Scientist: The target is a bacterial YCII-related domain-containing protein: MSVFALHYTYGGPPELLAEHRPAHRAFLRELHERGVNLASGPLGDDAALVVLEAADAAEVERLIQDDPLVVHGVVTEHTVREWSVTIGAVGGA

The starting antibody Fv, numbered sequentially along each chain, is: VH: QVQLVQSGAEVKKPGASVKVSCKAFGYSITYDLIHWVRQAPGQGLEWVGWILFKNGKTNYAQKFQGRVTMTRDTSISTAYMELSRLRSDDTAVYYCARIFFIPSNPNIWGQGTMVTVSS VL: DIQMTQSPSSVSASVGDRVTIACRASESIYESLNWYQQRPGKAPQLLIYAAKYLESGVPSRFSGSGSGTDFTLTINSLQPEDFATYYCQQYFRGPRTFGGGTKLEIK

Colleague: All structures and binding outcomes here are computed, and none is measured.

Scientist: What does light G94D do?

Colleague: It comes out behind the start in the prediction. The replacement puts an acid in place of a flexible glycine in CDR-L3. Neither antibody can be placed reliably on the target, so contacts offer no explanation. The start remains the reference, the best design so far.

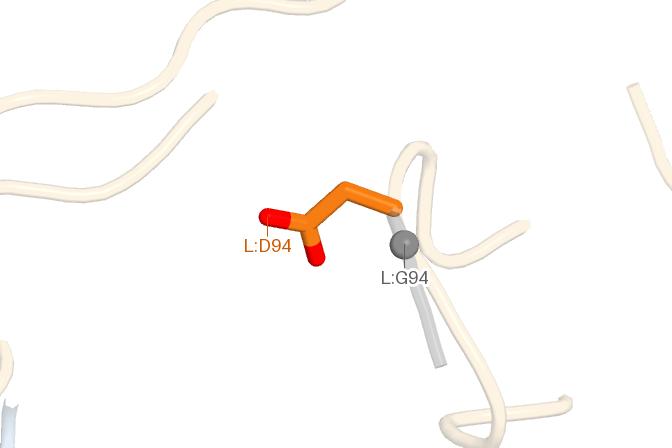
Light G94D, with the old binder laid onto the new pose, shows the old side chain in gray and the new in orange, with no target residue near enough to appear in blue. These views use one predicted model apiece and draw its polar contacts as dashes; the description keeps to bonds found in a majority of the models.

Scientist: What about heavy L52A/I99L together with light S32L?

Colleague: This mutant is predicted to bind far better and becomes the reference. It now has a well-defined position on the target. Light Leu32 in CDR-L1 rests against target Ala23, a nonpolar match on a helix. Heavy Ala52 in CDR-H2 grazes target Glu33 and Arg34, and heavy Leu99 in CDR-H3 just reaches that arginine. The smaller alanine may relieve crowding, but the three replacements arrive together, so none can be given the credit.

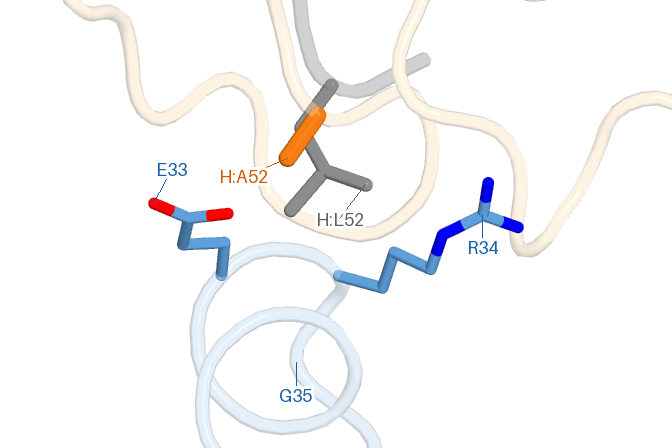
Heavy L52A is shown with target Glu33, Arg34 and Gly35.

Scientist: How does heavy K54Y fare?

Colleague: Predicted affinity decreases. Heavy Lys54 in CDR-H2 forms a salt bridge with Glu53 on a target strand and hydrogen-bonds to the backbone of target Gly35. Tyrosine lies against target Met1 and hydrogen-bonds to Glu53, but gives up the charge pair and the backbone bond, which probably suit this spot better. Lysine stays.

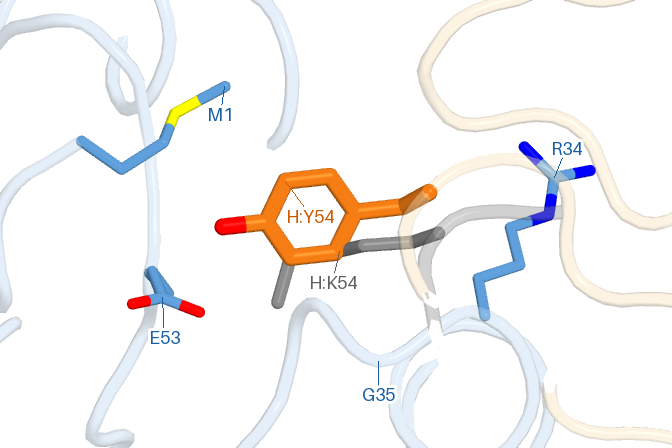
Heavy K54Y is shown with target Met1, Arg34, Gly35 and Glu53.

Scientist: And heavy N105S, in CDR-H3?

Colleague: It is predicted to bind worse than the reference. The asparagine hydrogen-bonds to target Arg34, whereas serine keeps no lasting contact, presumably because it is too short. Light Phe92 also loses its packing against target Ala26. Asparagine is kept.

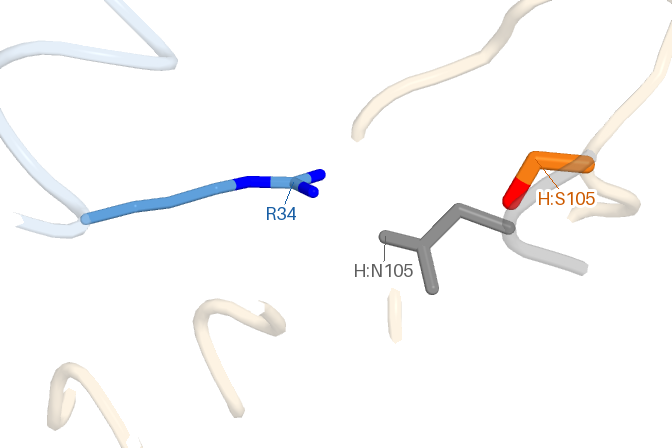
Heavy N105S appears beside target Arg34.

Scientist: What happens with heavy L33I?

Colleague: Predicted affinity is much lower, so leucine stays. Heavy Leu33 in CDR-H1 sits against Glu30, Glu33 and Arg34 of the target helix, and isoleucine retains only the last two. Heavy Arg98 also comes close to the like-charged target Arg34, while heavy Phe101 leaves target Phe27 and Glu30. Isoleucine branches nearer the backbone, which may disturb the surrounding fit.

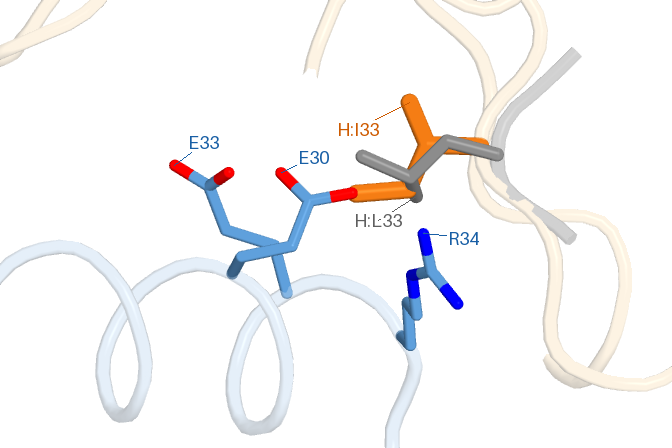
Heavy L33I is shown with target Glu30, Glu33 and Arg34.

Scientist: What does light G94D do on the current reference?

Colleague: Here it comes out ahead in the prediction and is carried forward. Neither glycine nor aspartate touches the target consistently, so the effect appears indirect. Heavy Tyr31 gains a hydrogen bond to target Glu53, and heavy Lys57 takes over from light Arg96 in pairing with target Glu33. Light Phe92 loses a backbone hydrogen bond to target Arg29. The same replacement can thus have opposite effects in different backgrounds.

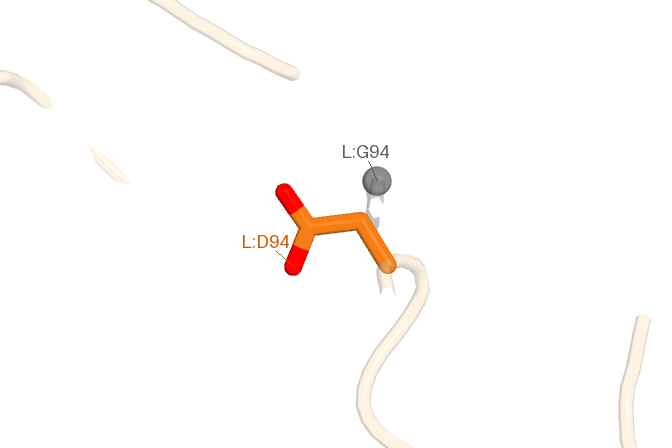
Light G94D is shown with no target residue close enough to draw.

Scientist: How about heavy Y31W?

Colleague: That mutant falls far behind in the prediction and is set aside. Heavy Tyr31 in CDR-H1 nestles against target loop residues Met1, Gly35 and Val36 while hydrogen-bonding to Glu53. Tryptophan touches all four but lacks that bond. Heavy Lys54 also loses its bond to target Gly35, and heavy Lys57 its salt bridge, suggesting that the larger ring unsettles nearby polar contacts.

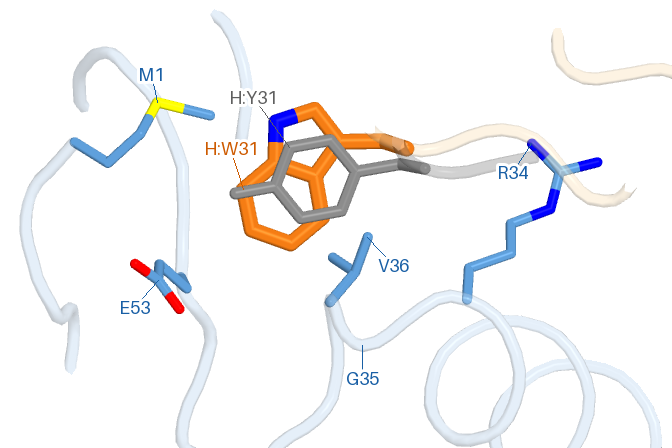
Heavy Y31W appears among target Met1, Arg34, Gly35, Val36 and Glu53.

Scientist: What comes of heavy S104T?

Colleague: Predicted affinity is about the same, and the reference keeps serine. This CDR-H3 serine hydrogen-bonds to target Asp66, which threonine only brushes. That bond seems dispensable here, at least with another small polar residue in place.

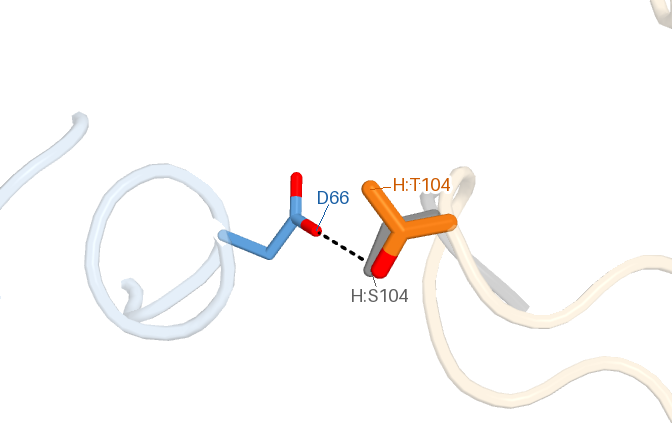
Heavy S104T is shown beside target Asp66.

Scientist: And heavy I102G, in the same loop?

Colleague: Predicted affinity increases, making this the new reference. Isoleucine packs against target Phe27 and Asp66, while glycine hardly reaches Asp66. Its neighbours gain packing, though: heavy Phe101 with target Ala26, heavy Ser104 with target Leu63, and heavy Asn105 with target Arg34. In exchange, heavy Phe101 leaves target Leu31 and Arg34, and heavy Leu33 leaves target Glu30. Glycine may let the loop settle more comfortably.

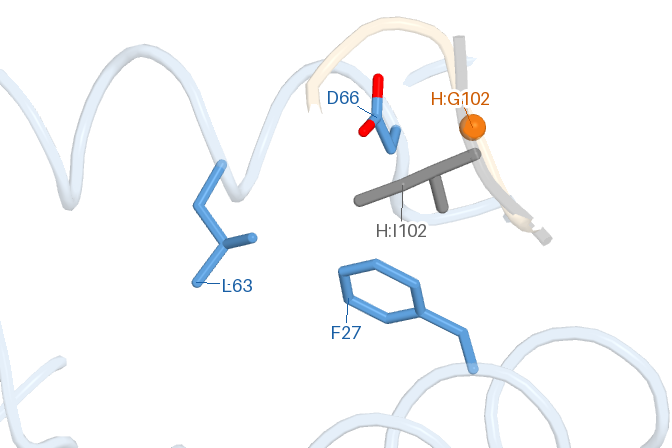
Heavy I102G is shown with target Phe27, Leu63 and Asp66.

Scientist: What if heavy L33I is combined with light Y30W/E31I?

Colleague: The mutant is predicted to bind far worse, and the reference stands. Heavy Ile33 still meets target Glu33 and Arg34. In CDR-L1, light Trp30 keeps the tyrosine's contact with target Pro22, but light Ile31 loses the glutamate's hydrogen bond to target His72. The antibody shifts, taking heavy Tyr31 away from target Gly35 and Glu53. Heavy L33I plausibly contributes, given its earlier result alone, but the effects cannot be separated.

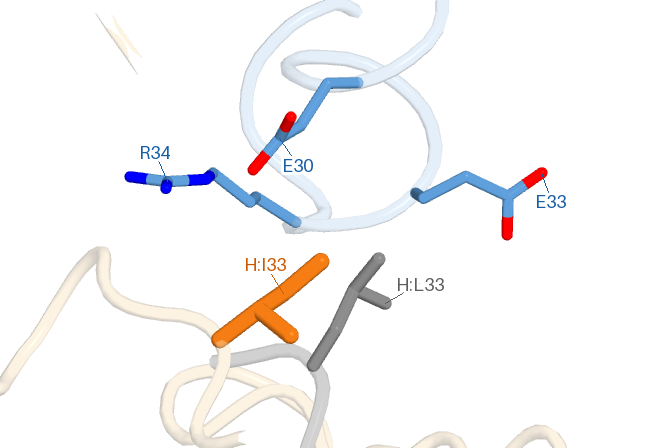
Heavy L33I appears with target Glu30, Glu33 and Arg34.

Scientist: Where does heavy A52D land?

Colleague: Far behind in the prediction, so alanine stays. Alanine lightly touches target Glu33, while the aspartate mutant has no dependable placement. Extra bulk and a negative charge beside that glutamate may be unwelcome, though there are no new contacts to confirm this.

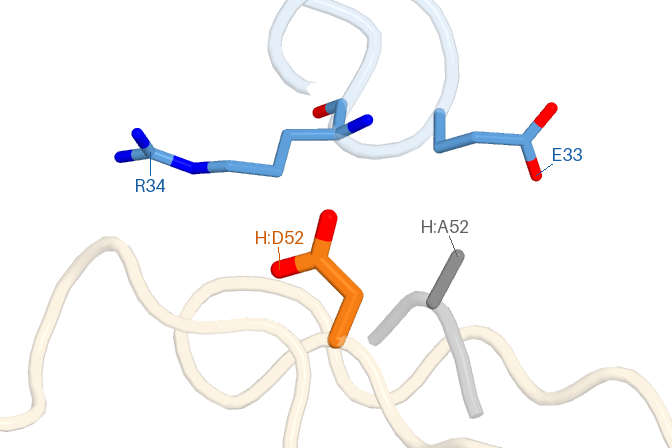
Heavy A52D is shown with target Glu33 and Arg34.

Scientist: What about heavy S104I?

Colleague: Predicted affinity is lower. In the reference, serine lies against target Leu63 and makes side-chain and backbone hydrogen bonds with Asp66. Isoleucine leans on target Arg62 instead, and heavy Asn105 loses its packing with target Arg34. Since threonine is tolerated in the earlier background, the trouble may be nonpolar bulk more than any one lost bond. Serine remains.

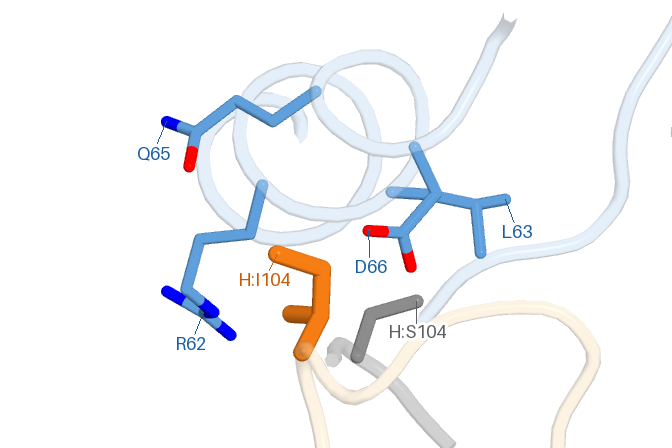
Heavy S104I appears with target Arg62, Leu63, Gln65 and Asp66.

Scientist: How does light F92Y compare?

Colleague: It comes out roughly level in the prediction and is not adopted. Either ring at this CDR-L3 position covers target Pro22 and Ala26, and the added hydroxyl finds no hydrogen-bond partner on the target. Heavy Pro103 gains contact with target Asp66, without evident benefit.

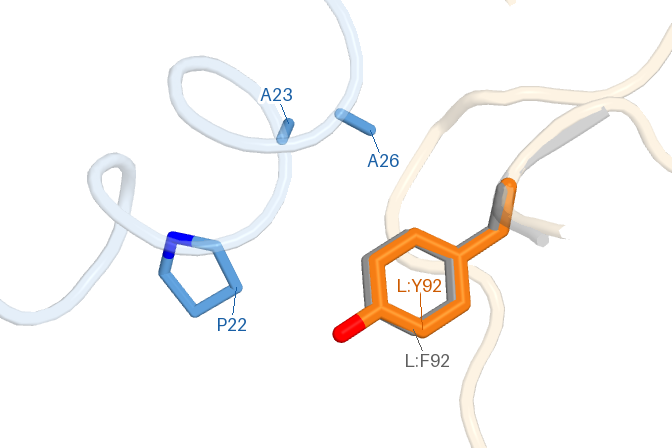
Light F92Y is shown with target Pro22, Ala23 and Ala26.

Scientist: And heavy L33Y?

Colleague: Predicted affinity decreases sharply, so leucine is retained. It fits against target Glu33 and Arg34, whereas the tyrosine mutant cannot be positioned with confidence. Taken with the isoleucine result, this suggests a site sensitive to both size and shape.

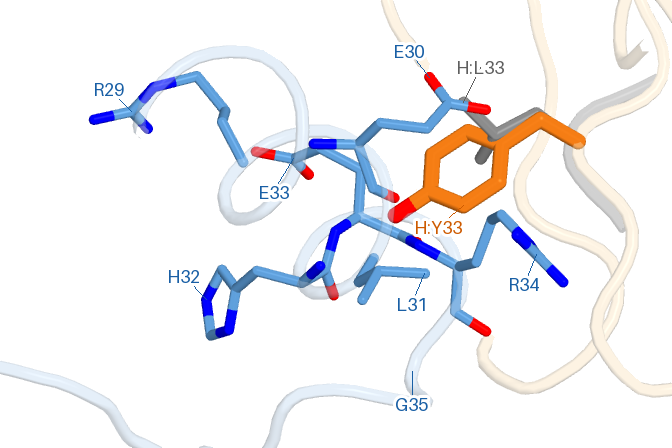
Heavy L33Y, laid onto the earlier design's pose, is shown with target Arg29 through Gly35.

Scientist: What does heavy K54R/F101S with light Y30D give?

Colleague: It is predicted to bind worse, leaving the reference unchanged. Heavy Arg54 preserves lysine's bonds to target Gly35 and Glu53 and adds contact with Met1. Heavy Ser101, however, loses phenylalanine's packing against target Ala26, Phe27 and Glu30, and light Asp30 loses tyrosine's contact with target Pro22. The antibody shifts, and heavy Tyr31 again leaves target Gly35 and Glu53. Removing the rings is a plausible cause, although no mutant isolates these replacements.

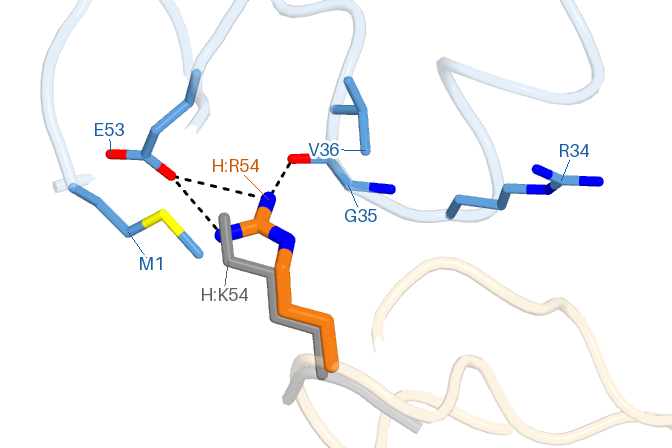
Heavy K54R, with the old binder laid onto the new pose, appears with target Met1, Arg34, Gly35, Val36 and Glu53.

Scientist: Which design is best overall?

Colleague: The one carrying heavy L52A/I99L/I102G and light S32L/G94D. It is predicted to bind far better than the start, with a confidently modelled interface. Its sequence is: VH: QVQLVQSGAEVKKPGASVKVSCKAFGYSITYDLIHWVRQAPGQGLEWVGWIAFKNGKTNYAQKFQGRVTMTRDTSISTAYMELSRLRSDDTAVYYCARLFFGPSNPNIWGQGTMVTVSS VL: DIQMTQSPSSVSASVGDRVTIACRASESIYELLNWYQQRPGKAPQLLIYAAKYLESGVPSRFSGSGSGTDFTLTINSLQPEDFATYYCQQYFRDPRTFGGGTKLEIK

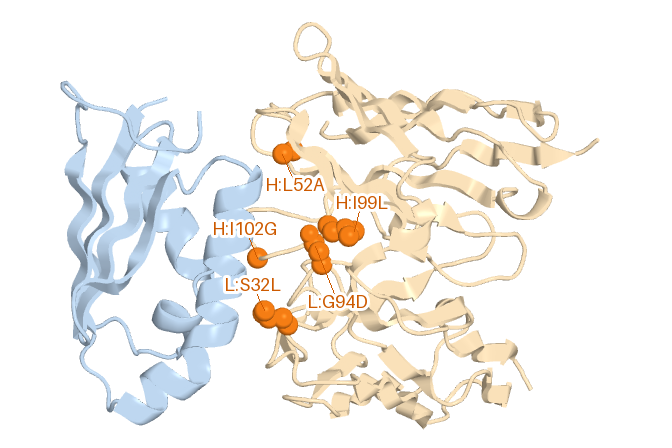
The whole final complex shows the target in pale blue and the binder in pale orange, with side chains that differ from the start as orange spheres.

Scientist: What does this target want from a binder?

Colleague: The predictions favor nonpolar packing along the target's helical stretch from Pro22 to Arg34. Rings at light 30, light 92 and heavy 101 supply it, along with heavy Trp50 and leucines at light 32 and heavy 33. Positive side chains meet the target's acids: heavy Lys54 pairs with Glu53, heavy Lys57 with Glu33, and light Arg96 with Glu30. Heavy Tyr31 combines packing with a hydrogen bond to target Glu53, and light Glu31 bonds to target His72.

They also favor small residues at heavy 52 and 102, a small polar one at heavy 104, and asparagine over serine at heavy 105. Light Asp94 is favored only in the background that already sits securely on the target. They argue against an acid at heavy 52, isoleucine or tyrosine at heavy 33, tryptophan at heavy 31, tyrosine at heavy 54 and nonpolar bulk at heavy 104.